User: The target is the bacterial HTH-type transcriptional repressor KstR2.

Target sequence: MGNREKIVEAALHSFTHKGFHQTSMRDIAQAAGVSVGNLYNHFSGKEALIGEIALLENGVFAEFAAGLLADRKRPKEALSAFFTAYHAFVAEPDNVQLSAEIVAEVARNPALAEPFSANQRQLIEALATTIAEAQQIGEIAPAIAPLPLAQLVLDVIESQAWRQAIFASPSPEAITPVRLLEQLLYRQP

Starting nanobody, numbered sequentially along the chain: EVQLVESGGGVVQPGGSLRLSCAASGFTDDLLLMYWYRQAAGIERELIASIDSGGEAIYVDSVKGRFTISRDNSENTMYLQMNSLRAEDTGLYYCASLVMNKKYGRNVVSFYWGQGTLVTVSS

Predicted starting complex, target first:
Amino acid sequence: MGNREKIVEAALHSFTHKGFHQTSMRDIAQAAGVSVGNLYNHFSGKEALIGEIALLENGVFAEFAAGLLADRKRPKEALSAFFTAYHAFVAEPDNVQLSAEIVAEVARNPALAEPFSANQRQLIEALATTIAEAQQIGEIAPAIAPLPLAQLVLDVIESQAWRQAIFASPSPEAITPVRLLEQLLYRQP
Amino acid sequence: EVQLVESGGGVVQPGGSLRLSCAASGFTDDLLLMYWYRQAAGIERELIASIDSGGEAIYVDSVKGRFTISRDNSENTMYLQMNSLRAEDTGLYYCASLVMNKKYGRNVVSFYWGQGTLVTVSS
């Protein structure tokens, strides 16, 4: 693993576990085992390292989008598989922790937002496409447009993941977001 | 290196049964979902069934009641029990898995595909 990769790994670990504001460039260089000078040869500051997080997210969202679109004839089944996999991914404690740090920084510095917005568009568009296909064959009612429903899917799964991480206890009735979305979206036979 | 290896394909008469296996190797992290797909000649690959790590399964309508997917998490192996086979079930059967790994300390997901095992239903 080269120095650039060591720097990225150290930065992501530190942002996740220590926090973005609490992590200095010197902290990252020390954790990566590189000189501060070498670190600055690769990255101009902590904000540039946020760009690496957006790049990793792009890869993840591309894989989820590919899974949704892999079988265009089975949209309900593709959606249910996505609900399960996306929930498992976003509910990982380290993913929740890092996401919280990123949201805070992007909210304070909108110049950092564009790569994350592009990632969101990619995932939402694939999800909306699959929802529209399910609507066309009668598996989902057509009353609400695919884009708002795609946003709702992400909101439900992500919000439940945050609640679990923040409160550290399962919901008493434990209807999973996967089962809730299936019950809300799919038409009964 | 992550590899999925299918086995159990063969030739069977209509109404017969086969049991497919998919052994996953090289994984150090979570197999979030495992899938069976099939591809008949001249047709796009289609999803048959999927199963999550807790054993919850999803089936397409054409195989419900005839096929049963299961997984053994201790062996990282998935199975497809195929009963009441029909000529339309003929095709190349692929295992696939969505795997959560670490890259630079961050969770990522990747799709992996097996090479396929051939099932032929003919008299």
């Amino acid at each position: 693993m080269g120095n650039r990769e060591k720097i990225v790994e150290a930065a992501l670990h530190s942002f996740t576990h220590k926090g973005f504001h609490q992590t200095s460039m010197r902290d990252i260089a020390q954790a990566a085992g590189v000189s501060v000078g070498n670190l600055y040869n690769h990255f101009s500051g902590k904000e540039a390292l946020i760009g690496e997080i957006a790049l990793l997210e792009n890869g993840v969202f591309a894989e989820f989008a590919a899974g949704l679109l892999a079988d265009r004839k089975r949209p309900k089944e593709a959606l249910s598989a996505f609900f399960t996999a996306y929930h498992a991914f976003v509910a990982e404690p380290d993913n929740v922790q890092l996401s919280a740090e990123i949201v805070a920084e992007v909210a304070r510095n909108p110049a950092l937002a564009e790569p994350f917005s592009a990632n969101q568009r990619q995932l939402i568009e694939a999800l909306a496409t699959t929802i529209a296909e399910a609507q066309q064959i009668g598996e989902i009612a057509p009353a609400i447009a695919p884009l708002p429903l795609a946003q709702l899917v992400l909101d439900v799964i992500e919000s439940q993941a945050w609640r679990q991480a923040i409160f550290a206890s399962p919901s008493p009735e434990a209807i999973t977001p996967v089962r809730l979305l299936e019950q809300l979206l799919y038409r009964q036979p | 290196e992550v590899q999925l290896v299918e086995s159990g394909g063969g030739v069977v008469q209509p109404g017969g049964s086969l049991r497919l296996s998919c052994a996953a190797s090289g994984f150090t992290d979570d197999l979030l979902l495992m899938y069976w797909y099939r591809q008949a000649a001249g047709i796009e690959r289609e999803l048959i069934a999927s199963i999550d790590s807790g054993g919850e399964a999803i089936y397409v309508d054409s195989v419900k009641g005839r096929f049963t997917i299961s997984r053994d998490n201790s062996e990282n192996t998935m199975y497809l029990q195929m009963n009441s086979l029909r000529a339309e079930d003929t095709g190349l059967y692929y295992c696939a898995s969505l795997v959560m790994n670490k890259k630079y300390g961050r969770n990522v997901v990747s799709f992996y595909w097996g090479q396929g095992t051939l099932v032929t239903v003919s008299s």

Expert: All structures and binding outcomes here are computed predictions, not laboratory measurements.

User: The first variant combines L33→I in CDR1 with I58→L in CDR2. Binder L33 rests on target A81, T84 and A85, and I58 on target E77 and S80. What happens?

Expert: Predicted affinity is lower, so the starting design remains the template, the best design so far. No reliable binding pose emerges, and the effects of the two substitutions cannot be separated.

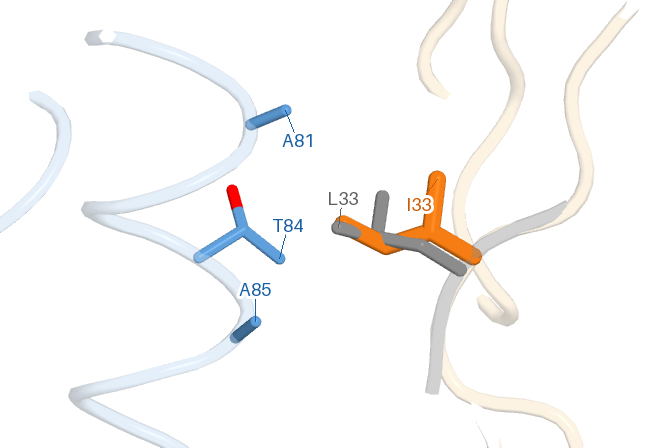
L33→I beside target A81, T84 and A85, with the old side chain gray, the new one orange and target residues blue. In every panel, a dashed line is a polar contact in that particular model; a bond that most other predictions lack is treated as absent in the text.

User: In CDR3, M100 lies against target F89 and E92. What does M100→V do?

Expert: Predicted affinity falls sharply, and the binder cannot be placed with confidence. Short, branched valine probably lacks methionine's reach toward the target's aromatic ring.

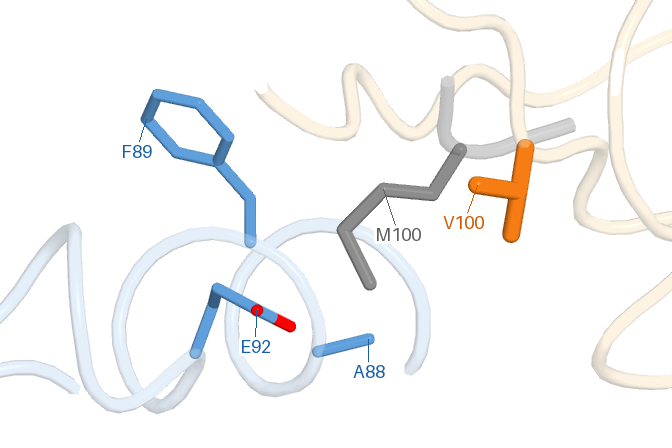
M100→V with target A88, F89 and E92.

User: R106 in CDR3 touches target L12, L56 and L98. How about R106→L?

Expert: Predicted affinity is essentially unchanged, and the template stays. Leucine keeps target L12 and L98 but loses L56. Removing a charge from this hydrophobic patch may help about as much as the lost packing hurts.

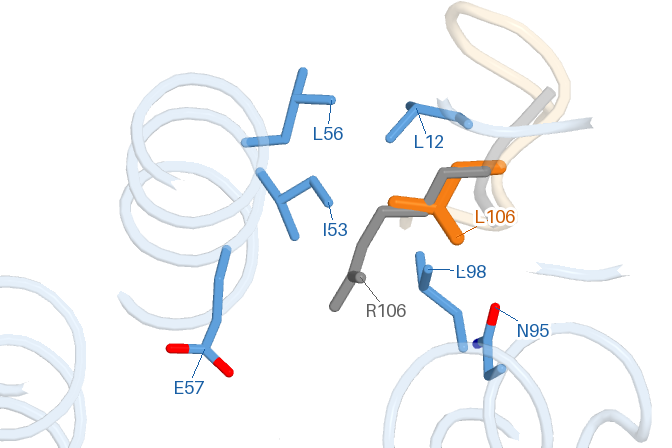
R106→L among target L12, L56 and L98.

User: Its neighbour N107 sits against target F89 and E92. What follows from N107→G?

Expert: The modelled interaction gets much weaker, with no dependable pose. Glycine removes the side chain and frees the backbone, which may loosen CDR3.

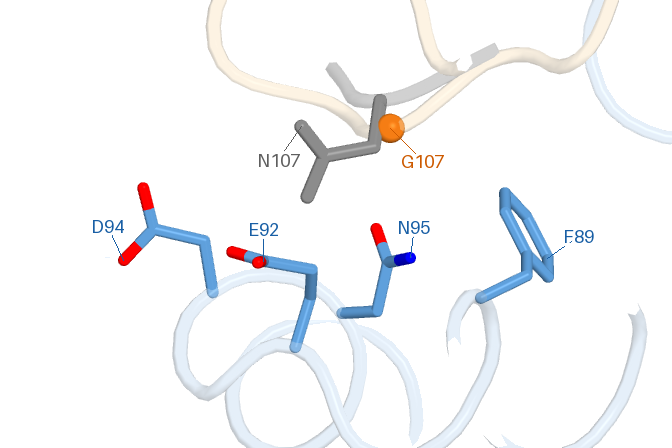
N107→G, overlaid on the template's pose, near target F89, E92 and N95.

User: What about L33→A alone, where leucine meets target A81, T84 and A85?

Expert: The predicted effect is strongly negative. The pose is uncertain, but these helical target residues are small, and alanine probably cannot fill the space above them.

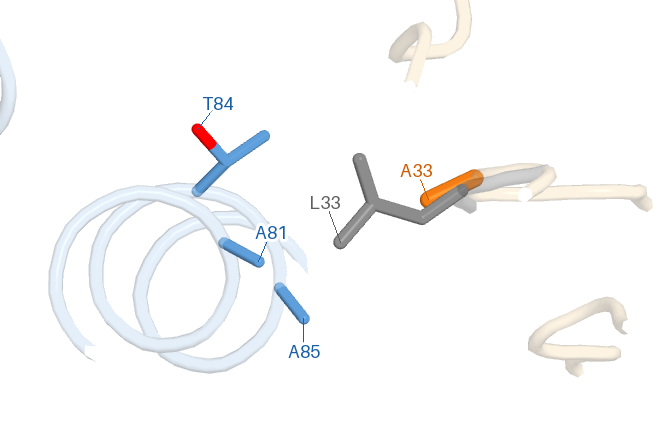
L33→A, overlaid on the template's pose, beside target A81, T84 and A85.

User: Another variant pairs R106→I with S110→Y, both in CDR3. The arginine contacts target L12, L56 and L98, while the serine only grazes target E63. How does it fare?

Expert: Predicted affinity rises, and this variant becomes the template. I106 retains target L12, L56 and L98, while Y110 still only skims E63. An uncharged side chain covering the whole leucine patch is a plausible reason, though this variant cannot apportion credit between the substitutions.

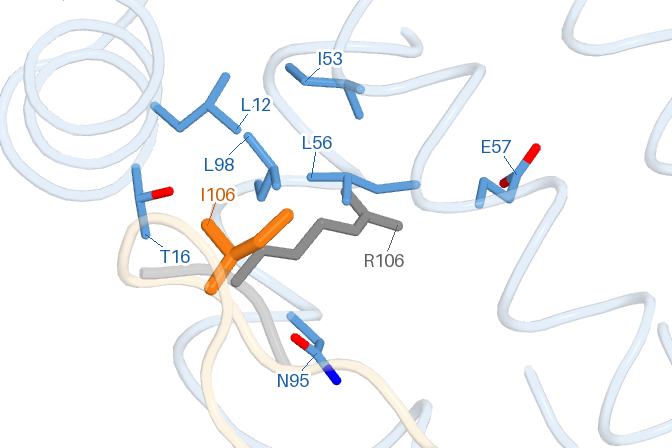
R106→I among target L12, L56 and L98.

User: The binder's own L98, in CDR3, leans on target F64. What does L98→M do?

Expert: It is predicted to improve binding and joins the template. M98 keeps the F64 contact. Elsewhere, binder L32 gains target A85 and binder Y35 gains A81, while binder I58 loses S80. Flexible methionine may fit the ring more comfortably, letting CDR1 settle against the target.

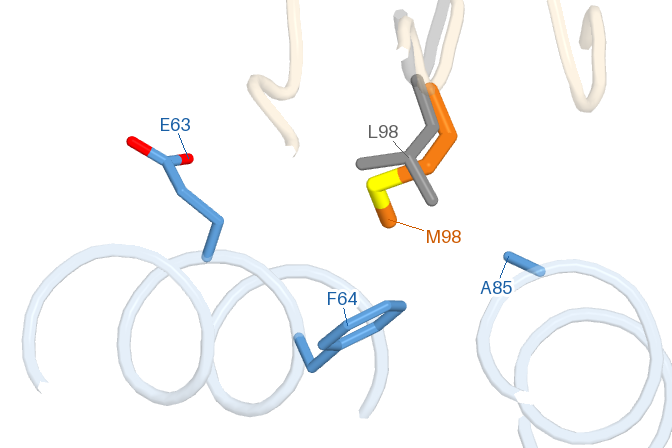
Binder L98→M with target E63, F64 and A85.

User: On this template, M100 still touches target F89 and E92. How does M100→V fare here?

Expert: Predicted affinity is again much lower, without a trustworthy pose. The same result in both backgrounds suggests that this position needs more length or flexibility than valine offers.

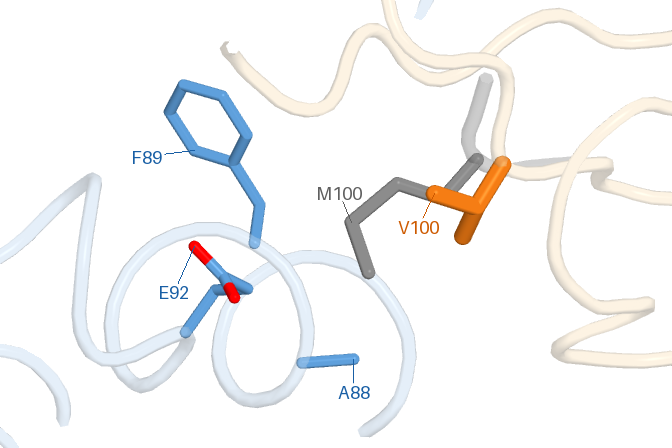
M100→V near target A88, F89 and E92.

User: Binder I106 covers target L12, L56 and L98. What about I106→F?

Expert: The modelled interaction gets weaker. Phenylalanine keeps target L12 and L98 and reaches T16 and D94, but gives up L56, and binder V109 loses target V60. The larger ring seems to extend toward more polar surroundings, perhaps displacing the loop.

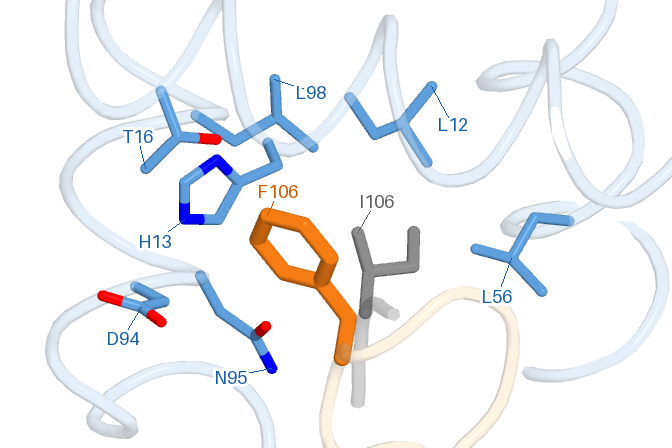
I106→F among target L12, T16, L56, D94 and L98.

User: Suppose I106→L, at that same leucine patch, comes with F111→M in CDR3, where the backbone hydrogen-bonds to target E63?

Expert: Predicted affinity falls steeply. The backbone bond survives, but L106 misses target L56 and binder V109 loses target V60, although binder M100 gains A88. Leucine's different branching, the loss of the aromatic ring at 111, or both could be responsible.

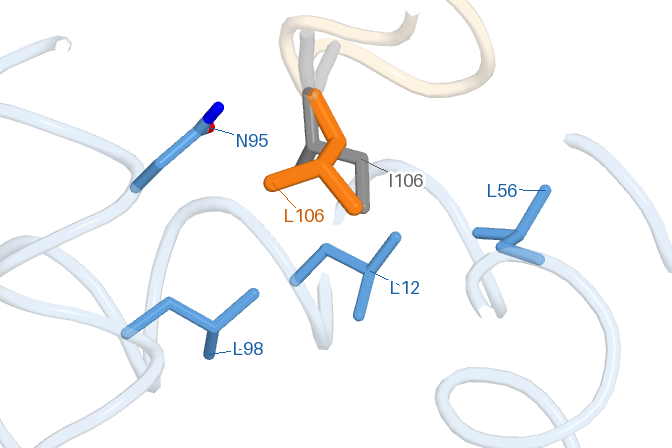
I106→L beside target L12, L56 and L98.

User: And I106→R, restoring the original residue where isoleucine touches target L12, L56 and L98?

Expert: That is predicted to impair binding greatly, and no clear pose results. Because Y110 stays in place, this variant shows that isoleucine itself matters in the current template, probably because the nonpolar patch accommodates it better than a long, charged side chain.

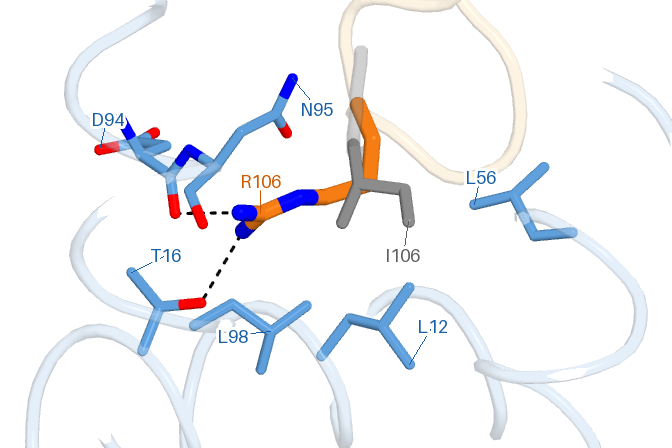
I106→R with target L12, L56, D94 and L98.

User: V109 in CDR3 nestles among target V60, F64 and F89. What comes of V109→I?

Expert: Predicted affinity is far lower. Isoleucine touches the same residues, while binder M100 gains target A88 and binder L32 loses A85. These contacts hardly explain so large a drop, though the extra carbon may crowd a snug site.

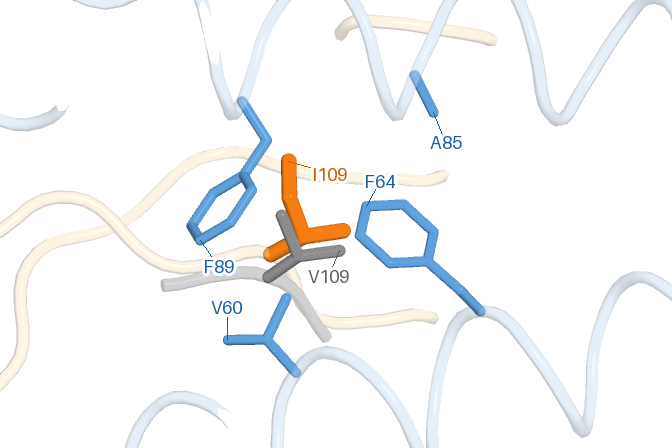
V109→I among target V60, F64 and F89.

User: What if that valine, against target V60, F64 and F89, undergoes V109→E instead?

Expert: The modelled interaction becomes much weaker, and the binder's placement is unresolved. Burying a carboxylate among nonpolar side chains would likely strip away its water without supplying a partner for the charge.

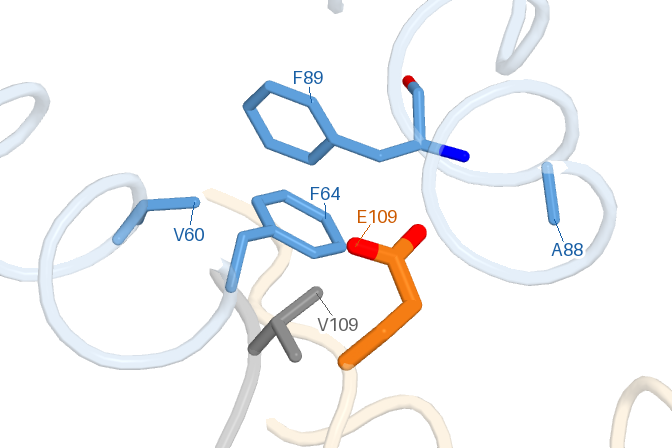
V109→E facing target V60, F64 and F89.

User: Back in CDR1, L33 lies over target A81, T84 and A85. What does L33→Q give?

Expert: The predicted effect is large and negative, with no reliable pose to inspect. Glutamine is roughly leucine's size but polar, so together with the alanine result this suggests a need for both bulk and hydrophobicity.

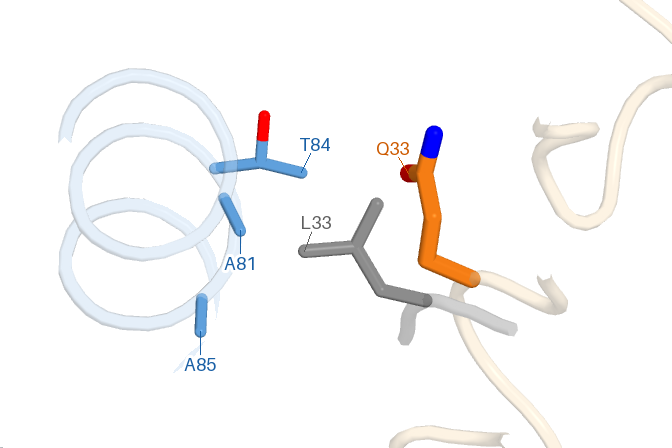
L33→Q beside target A81, T84 and A85.

User: In CDR3, Y104 spans target E5, V8, E9 and L56, and V108 touches target V60. What happens with Y104→G plus V108→R?

Expert: Predicted affinity falls a long way, and the complex has no well-defined arrangement. Losing the broad ring could hurt, as could putting a charge beside a valine, but neither substitution is isolated here.

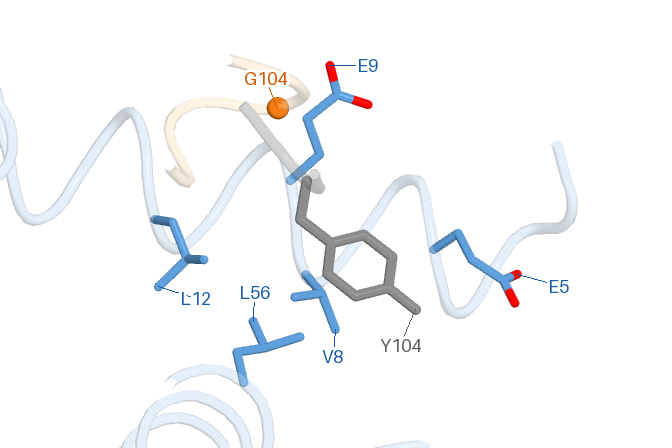
Y104→G with target E5, V8, E9 and L56.

User: How about Y104→K alone, replacing the ring that meets target E5, V8, E9 and L56?

Expert: It is predicted to impair binding severely, leaving the pose uncertain. Lysine could in principle pair with the glutamates, so the result suggests that tyrosine's flat packing surface matters more here than opposite charge.

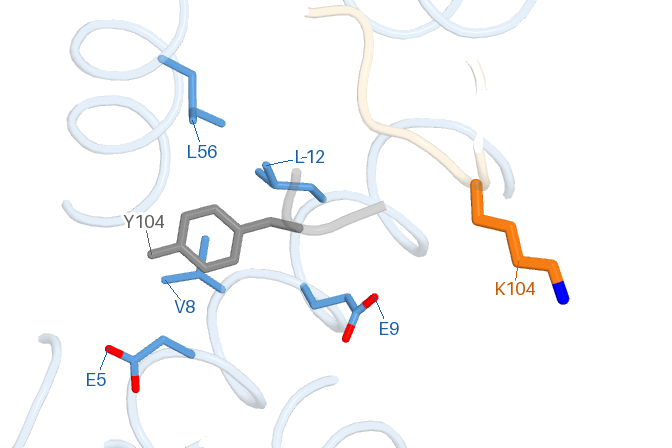
Y104→K, overlaid on the template's pose, near target E5, V8, E9 and L56.

User: D29 in CDR1 makes no consistent contact with the target. What does D29→F do?

Expert: Predicted affinity is much higher, and the substitution enters the template. F29 has no lasting target contact either. Elsewhere, binder M98 gains target A85 and binder F111 gains A66 and A70, while binder N107 loses E92. The effect seems indirect, perhaps through loop shape or the removal of a negative charge, and the contacts do not settle the cause.

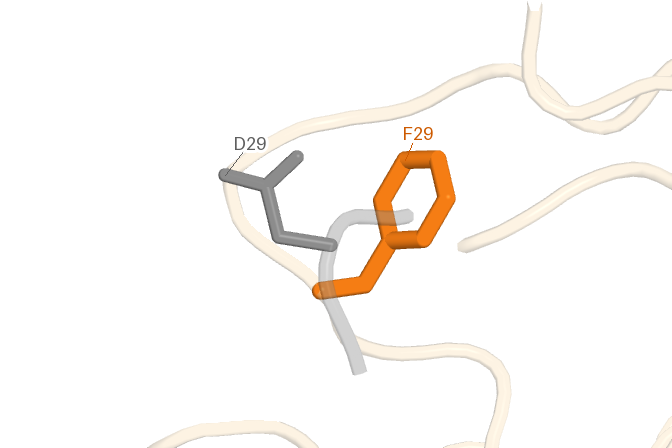
D29→F, with the previous binder overlaid on the new pose and no target residue near enough to draw.

User: Binder M98 now contacts target E63, F64 and A85. What about M98→I?

Expert: The modelled interaction gets far weaker, so methionine stays. Isoleucine keeps only A85. Binder M100 also loses target F89 and E92, and binder F111 loses A66, although binder N107 regains E92 and adds a backbone hydrogen bond to target N95. Since leucine also does less well here, an unbranched, flexible chain probably fits best.

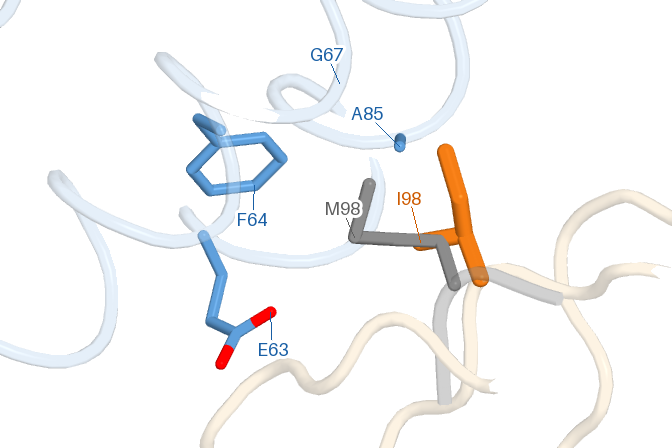
M98→I with target E63, F64 and A85.

User: Which design is best overall?

Expert: The template carrying D29→F, L98→M, R106→I and S110→Y. Its predicted affinity is far higher than the starting design's, and its interface is modelled with confidence.

Final sequence: EVQLVESGGGVVQPGGSLRLSCAASGFTFDLLLMYWYRQAAGIERELIASIDSGGEAIYVDSVKGRFTISRDNSENTMYLQMNSLRAEDTGLYYCASMVMNKKYGINVVYFYWGQGTLVTVSS

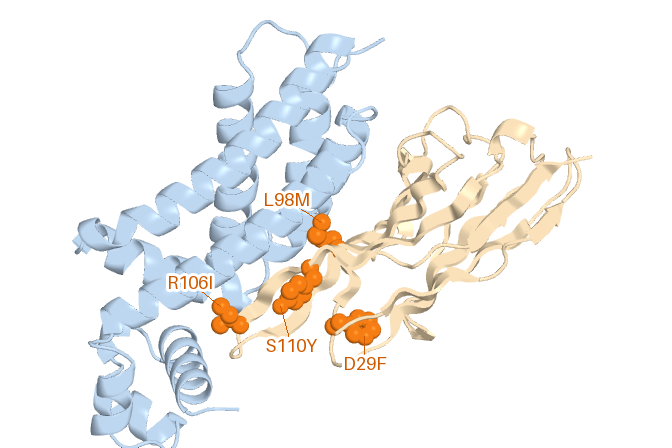
The whole final complex, with the target pale blue, the binder pale orange and side chains that differ from the start as orange spheres.

User: What does this target want from a binder?

Expert: The predictions favor closely fitted hydrophobic side chains against its helices, mostly from CDR3. They prefer flexible methionines at binder positions 98 and 100, against target F64 and F89 respectively, and a compact valine at 109 among target V60, F64 and F89. They also favor a broad tyrosine at 104 over target E5, V8, E9 and L56, and isoleucine at 106 across target L12, L56 and L98.

In CDR1, leucine is favored at 33, beside target A81, and phenylalanine over aspartate at 29, despite its lack of steady contact. The modelled polar links include a salt bridge from binder E46 to target R74, a hydrogen bond from binder N107 to target N95, and backbone hydrogen bonds from binder L47 and F111 to target D71 and E63 respectively.

The predictions argue against shrinking binder residues 33, 100 or 107, placing a charge at 104, 106 or 109, or making 33 polar. Hydrophobicity alone is not enough, because extra bulk at 106 or 109 and branching near the backbone at 98 or 100 also lower predicted affinity.